# Shaping a minibinder for an IraD/Gp25-like protein

The target is an IraD/Gp25-like domain-containing protein, possibly a single domain of it. Its site combines helices, loops and a strand, with hydrophobic patches bordered by acidic residues.

Target sequence: MTGLNDTDIRLTDAWELTRAADGDAPLCSGLDCLYQNIILEALTQPGDLFYDAAFGWGLYDFIQSEDGDLVRLEIAQRARLGLQRREVIVPESIEVEVSFSDDVFRLWCSFQFTDEESPRELNVVVSAVDVEVITV

Starting binder, 66 residues in two helices: SKELRAAEAELREFLRFGEDMLTNSRKELKKSKSKKERIKLTQKIKVAKYLIPLTRQQLAAAIKAQ

Predicted starting complex, target first:
Amino acid sequence: MTGLNDTDIRLTDAWELTRAADGDAPLCSGLDCLYQNIILEALTQPGDLFYDAAFGWGLYDFIQSEDGDLVRLEIAQRARLGLQRREVIVPESIEVEVSFSDDVFRLWCSFQFTDEESPRELNVVVSAVDVEVITV
Amino acid sequence: SKELRAAEAELREFLRFGEDMLTNSRKELKKSKSKKERIKLTQKIKVAKYLIPLTRQQLAAAIKAQ
């Protein structure tokens, strides 16, 4: 493939290559590593990782934003597009919902990996001070 | 394989970057007085804390597979 950085290798692609080569990593299985990579992307602002400037959902943009239908739609679109770009996710399985309560936006995502029977869930909170992933 | 050695080299560079991002963001946070800039730096620190161990695990897996 490429290890010379002379191609358009994204962070996700580099992880996919190493995942395919090693199915018995001691602390991180293939799908669990993919899930952690998605968490990382949800937390990341594009431009912060020089080797993949497009990596990230950019949810920092909504810190201190007021609630509104347009803001909720934009948050949802960023999550949906981020998930849709991943070949390992079944596109029809992607569900994204955004709500606002207790002065924070709450983003709920559900998606199914092609190699897994059950969907995974991801919950993200965008507050006045940070973007955080929570366990439900 | 040649692809695994190339992936290893990239992962080593990603790891170095993550470690630098953590160090630099912490350094800048100590100097920052702006609320907006402090929030930005805190988020970068959080990202680095997720990035470093994940990259280290992928690097170990790539080395082991060779």

All structures and binding effects here are computed predictions, not measurements. Each step makes substitutions in the baseline, the best binder so far, and they carry forward only where stated.

## Step 1: Glu10 to Phe, Ile39 to Tyr

What do two new aromatic rings do? The pair is predicted to be very harmful. Binder Glu10 only grazes the target, while binder Ile39 nestles against target Tyr60, Ile63 and Val129. A ring might crowd that patch, but the variant has no reliable docked model to check.

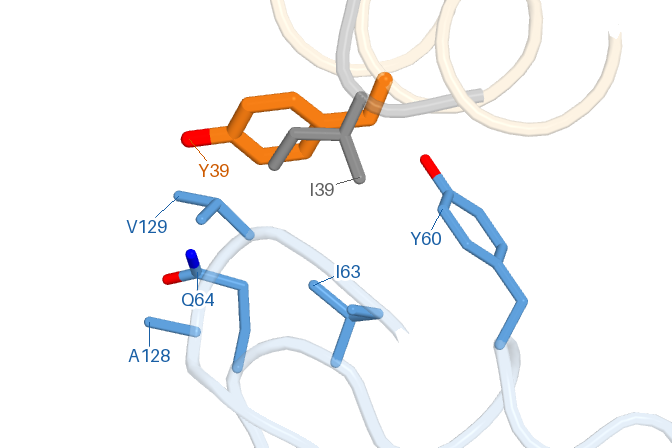
Ile39 to Tyr near target Tyr60, Ile63 and Val129, with the old side chain gray, the new orange and target residues blue. Throughout, dashed lines are the polar contacts of just the one model drawn; the text counts only contacts that most of the models share.

## Step 2: Phe14 to Tyr, Gln43 to Glu

How do chemically close replacements fare? This variant ranks far lower, and its placement is uncertain. Binder Phe14 rests on target Leu11 and Tyr51, and binder Gln43 hydrogen-bonds to the backbone of target Leu43 and Val131. Glutamate lacks the amide's hydrogen-bond donor and brings negative charge to an acidic region, which may contribute.

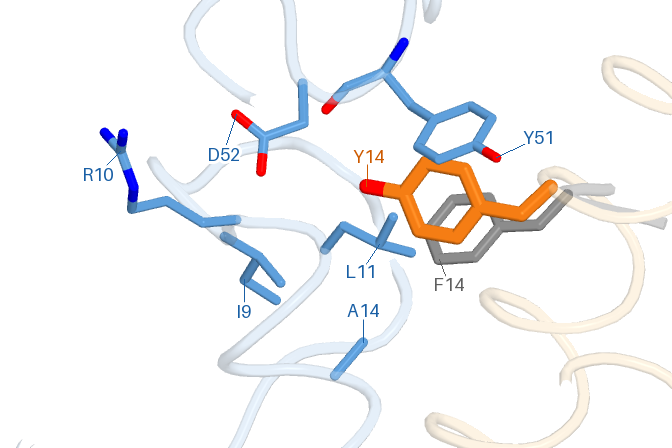
Phe14 to Tyr, overlaid on the baseline pose, near target Leu11 and Tyr51.

## Step 3: Phe14 to Arg, Lys64 to His

What follows when a ring becomes a cation and a lysine becomes histidine? The result is a far better predicted binder and the new baseline. The binder shifts, with Arg14 keeping target Tyr51 but leaving target Leu11, and binder Phe17 losing Tyr51. Binder Lys64 brushed target Pro26, whereas His64 has no steady partner. Arginine can lie flat against aromatic rings, but these contacts do not explain the gain.

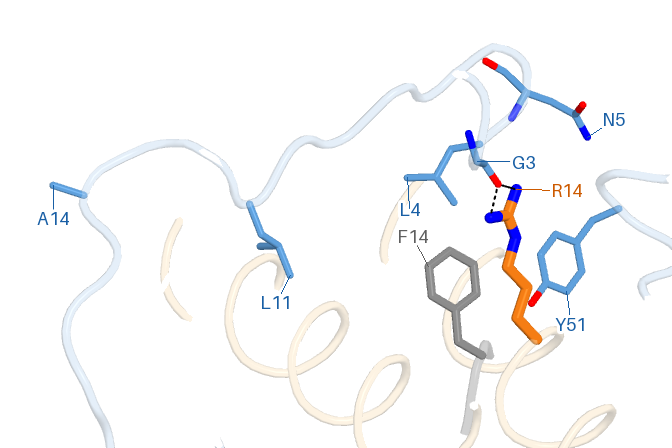
Phe14 to Arg near target Leu11, Ala14 and Tyr51.

## Step 4: Ile39 to Tyr, Leu54 to Lys, Gln58 to Ser

How does the second helix take three more polar residues? They are predicted to impair binding severely. Binder Tyr39 keeps isoleucine's partners, and position 58 has none before or after. Binder Leu54 lay against target Gln36 and Asn37, but Lys54 retains only Asn37. With new contacts appearing elsewhere, the size of the drop is unexplained.

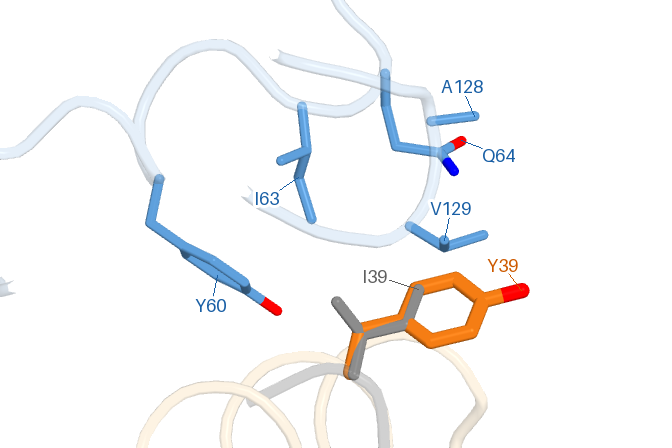
Ile39 to Tyr beside target Tyr60, Ile63 and Val129.

## Step 5: Phe17 to Glu, Lys46 to Tyr, Gln57 to Arg

What does rearranging charges do? It is predicted to be very damaging, leaving no dependable pose. Binder Phe17 covers target Leu49 and Phe50, an awkward setting for glutamate. Binder Lys46 forms salt bridges with target Asp130 and Glu132, which tyrosine cannot make. Binder Gln57, against target Cys28, changes too, so the cause stays open.

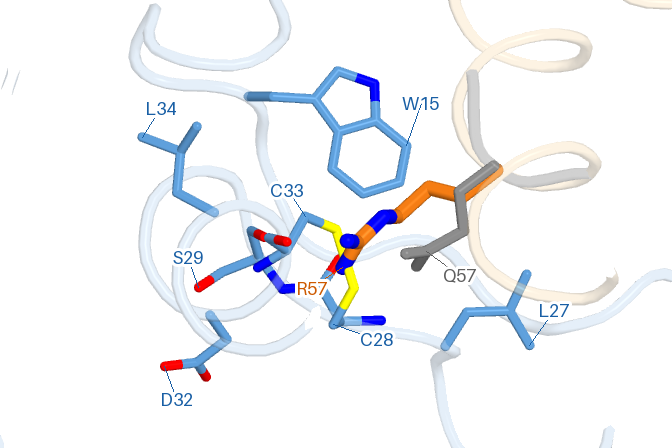
Gln57 to Arg, overlaid on the baseline pose, near target Leu27, Cys28 and Cys33.

## Step 6: Phe17 to Leu, Ile39 to Glu, Gln58 to Lys

How does a mix of aliphatic and charged replacements compare? It ranks far lower, with no trustworthy complex. Leucine offers target Leu49 and Phe50 less surface than binder Phe17 does, and Glu39 would put charge on a hydrophobic patch. Binder Gln58 has no steady contact to lose.

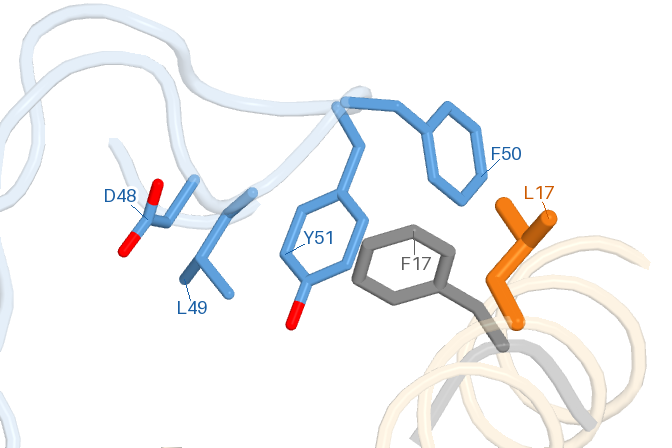
Phe17 to Leu, overlaid on the baseline pose, near target Leu49 and Phe50.

## Step 7: Leu11 to Lys, Met21 to Ala, Ile39 to Tyr

What happens when three hydrophobic residues change? The variant is a much poorer predicted binder, of uncertain placement. Binder Leu11 has no regular partner, and binder Met21 only skims target Asp48 and Leu49. Tyr39 again accompanies a large drop, suggesting a poor fit, though it is never tried alone.

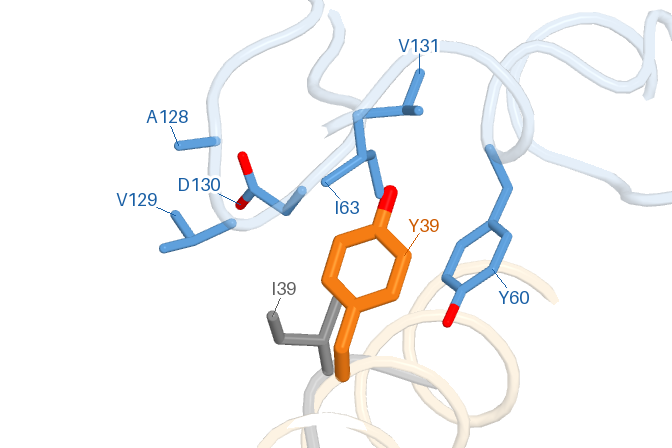
Ile39 to Tyr, overlaid on the baseline pose, near target Tyr60, Ile63 and Val129.

## Step 8: Leu11 to Tyr, Lys46 to Glu

What comes of a ring and a charge reversal? Together they are predicted to be very harmful, and no clear pose emerges. Binder Leu11 makes no lasting target contact, but Glu46 would face target Asp130 and Glu132, plausibly turning attraction into repulsion.

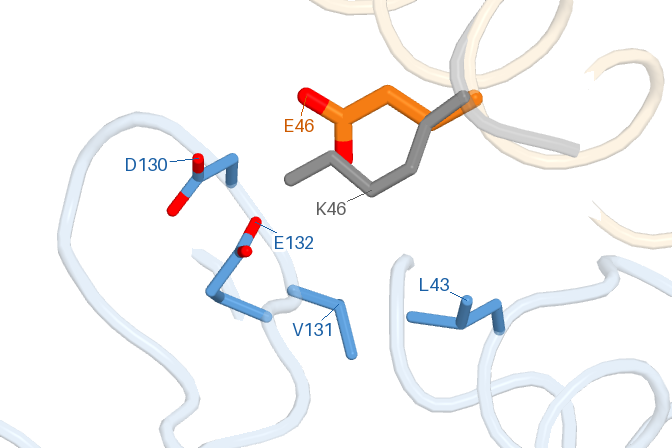
Lys46 to Glu, overlaid on the baseline pose, near target Asp130, Val131 and Glu132.

## Step 9: Gln43 to Met, Gln57 to Arg

How does replacing two glutamines turn out? The design ranks far lower and cannot be placed reliably. Binder Met43 cannot make glutamine's hydrogen bonds to the target backbone, and binder Arg57 brings bulk and charge beside target Cys28. This step cannot separate their effects.

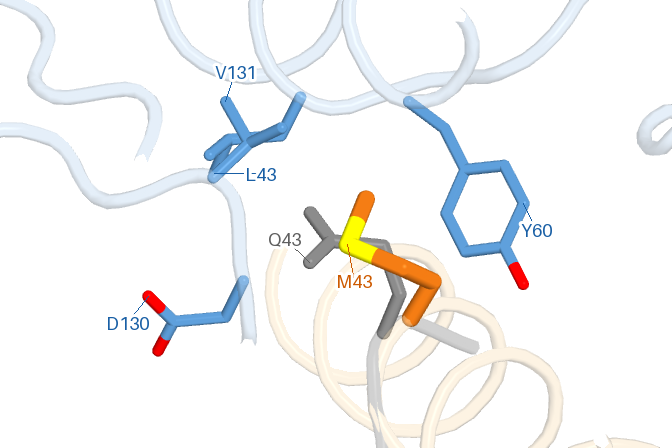
Gln43 to Met, overlaid on the baseline pose, near target Leu43, Tyr60 and Val131.

## Step 10: Leu51 to Trp, Gln58 to Tyr

What do larger side chains do on the second helix? They are predicted to impair binding greatly. Binder position 51 trades target Leu40 for Leu49 and Tyr51, and binder Tyr58 reaches target Leu11. As the pose moves, binder Phe17 loses target Leu49, Lys40 loses target Tyr60, and Lys46 loses its bridge to target Glu132. The added bulk may displace the binder from a better fit.

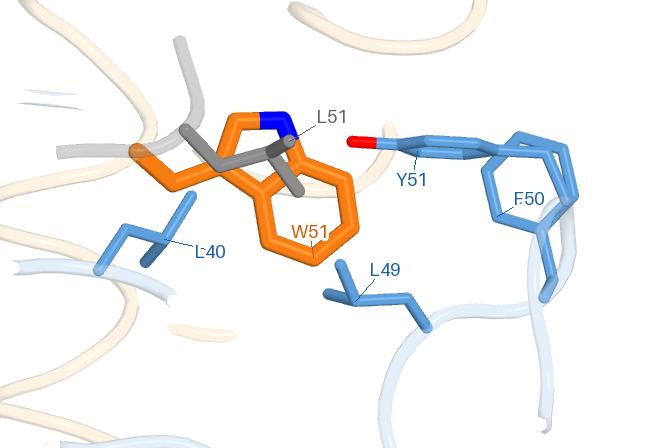
Leu51 to Trp near target Leu40, Leu49 and Tyr51.

## Step 11: Ala7 to Glu, Lys36 to Arg, Lys44 to Leu

How does this scattered trio fare? It is predicted to be very damaging, with no settled pose. Binder Ala7, Lys36 and Lys44 merely brush target Thr7, Tyr60 and Asp48, respectively. Leucine removes a positive charge near Asp48, but such light contacts hardly explain the result.

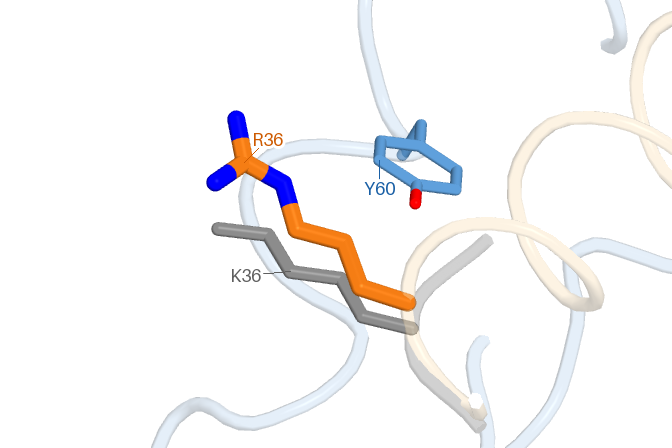
Lys36 to Arg, overlaid on the baseline pose, near target Tyr60.

## Step 12: Met21 to Arg, Lys40 to Glu, Gln43 to Met

What results from moving charges and methionine around? The combination is predicted to improve binding and becomes the baseline. Binder Arg21 turns a glancing contact with target Asp48 into a salt bridge and a backbone hydrogen bond. Binder Glu40 leaves target Tyr60, while Met43 settles against that ring, giving up glutamine's hydrogen bonds. The pose shifts, and binder Lys46 loses its bridge to target Glu132. The new contacts may outweigh these losses, so Met43 need not have caused the drop in step 9.

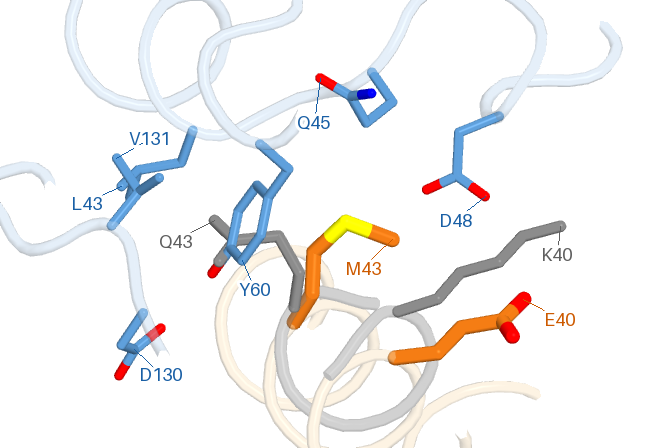
Gln43 to Met and Lys40 to Glu near target Leu43, Asp48 and Tyr60.

## Step 13: Lys44 to Val, Lys46 to Arg, Ala60 to Val

How are two valines and an arginine received? The variant ranks far lower, without a credible docked model. Arginine keeps the charge of binder Lys46, but its broader tip may fit poorly at target Asp130 and Val131. Binder Val44 removes a charge near target Asp48, and Ala60 has no steady partner. Valine also favors helices less than either residue it replaces.

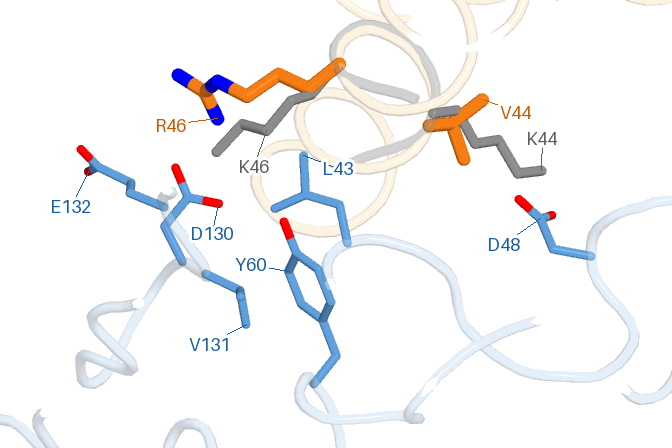
Lys46 to Arg and Lys44 to Val, overlaid on the baseline pose, near target Asp48, Asp130 and Val131.

## Step 14: Arg14 to Lys, Val47 to Ala

What does trimming two side chains do? It gives a much poorer predicted binder, with an unresolved pose. Lysine lacks the flat group that binder Arg14 can present to target Tyr51. Alanine may leave a gap where binder Val47 meets target Leu43.

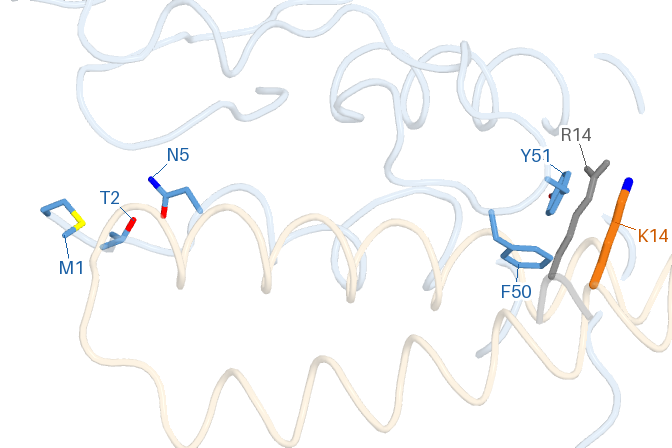
Arg14 to Lys near target Phe50 and Tyr51.

## Step 15: Leu51 to Met, Leu54 to Gln

What happens when two leucines are replaced? The pair is predicted to be tolerated, ranking about level, so the baseline stays. Binder Met51 still meets target Leu40. Binder Gln54 gives up target Cys33 and Leu40 but hydrogen-bonds to target Asn37 and the backbone of Gln36, while binder Gln57 loses target Cys28. Polar bonds may offset the lost packing.

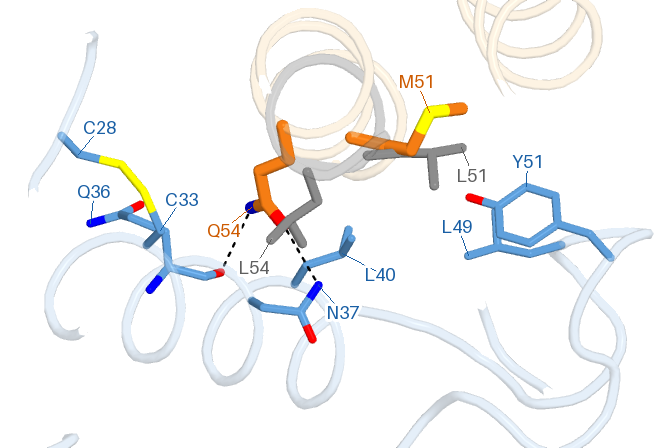
Leu54 to Gln and Leu51 to Met near target Gln36, Asn37 and Leu40.

## Step 16: Glu19 to Phe, Arg21 to Met, Met43 to Gln

How does a new ring fare alongside two reversions? The set is predicted to be advantageous and becomes the baseline. Binder Phe19 reaches target Ala14, where glutamate had no steady contact. Met21 surrenders arginine's bonds to target Asp48, but in the shifted pose binder Lys44 forms a salt bridge there. Binder Gln43 hydrogen-bonds to target Asp48 and the Leu43 backbone while still touching Tyr60. Asp48 thus finds new partners, though no single substitution can be credited.

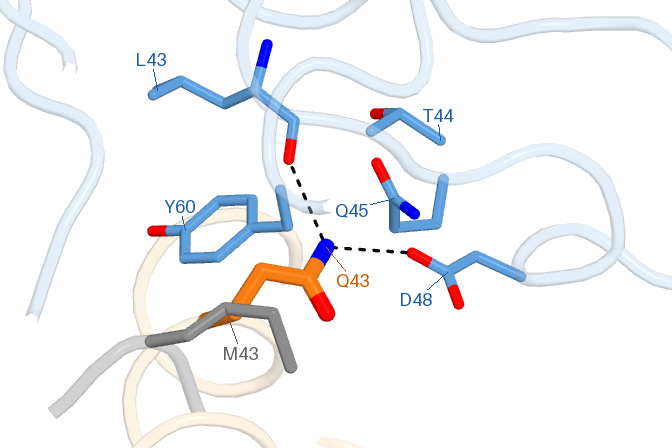
Met43 to Gln near target Leu43, Asp48 and Tyr60.

## The resulting design

Step 16 gives the best design overall, a far better predicted binder than the start, with a confidently modelled interface. It retains Phe14 to Arg, Glu19 to Phe, Lys40 to Glu and Lys64 to His.

Final sequence: SKELRAAEAELRERLRFGFDMLTNSRKELKKSKSKKERIELTQKIKVAKYLIPLTRQQLAAAIHAQ

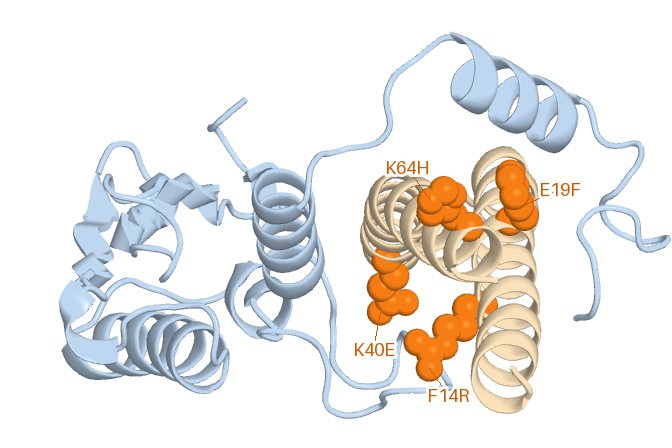
The final complex, with the target pale blue, the binder pale orange and side chains that differ from the start as orange spheres.

## What this target wants

The predictions favor hydrophobic packing flanked by positive charge, although grouped substitutions make each preference an inference. On the binder's first helix, they favor Arg14 against target Tyr51, Phe17 over target Leu49 and Phe50, and Phe19 at target Ala14. On the second, binder Ile39 covers target Tyr60, Ile63 and Val129, while Val47, Tyr50, Leu51 and Leu54 line the stretch from target Cys33 to Thr44. Met51 with Gln54 is predicted to be harmless.

Target Asp130 pairs with binder Lys46, and target Asp48 with either binder Arg21 or Lys44 and Gln43. The predictions argue against replacing binder Phe17, Ile39 or Lys46, shrinking Val47, placing tryptophan at 51 or arginine at 57, and putting glutamate at 43 or 46, beside the target's acids.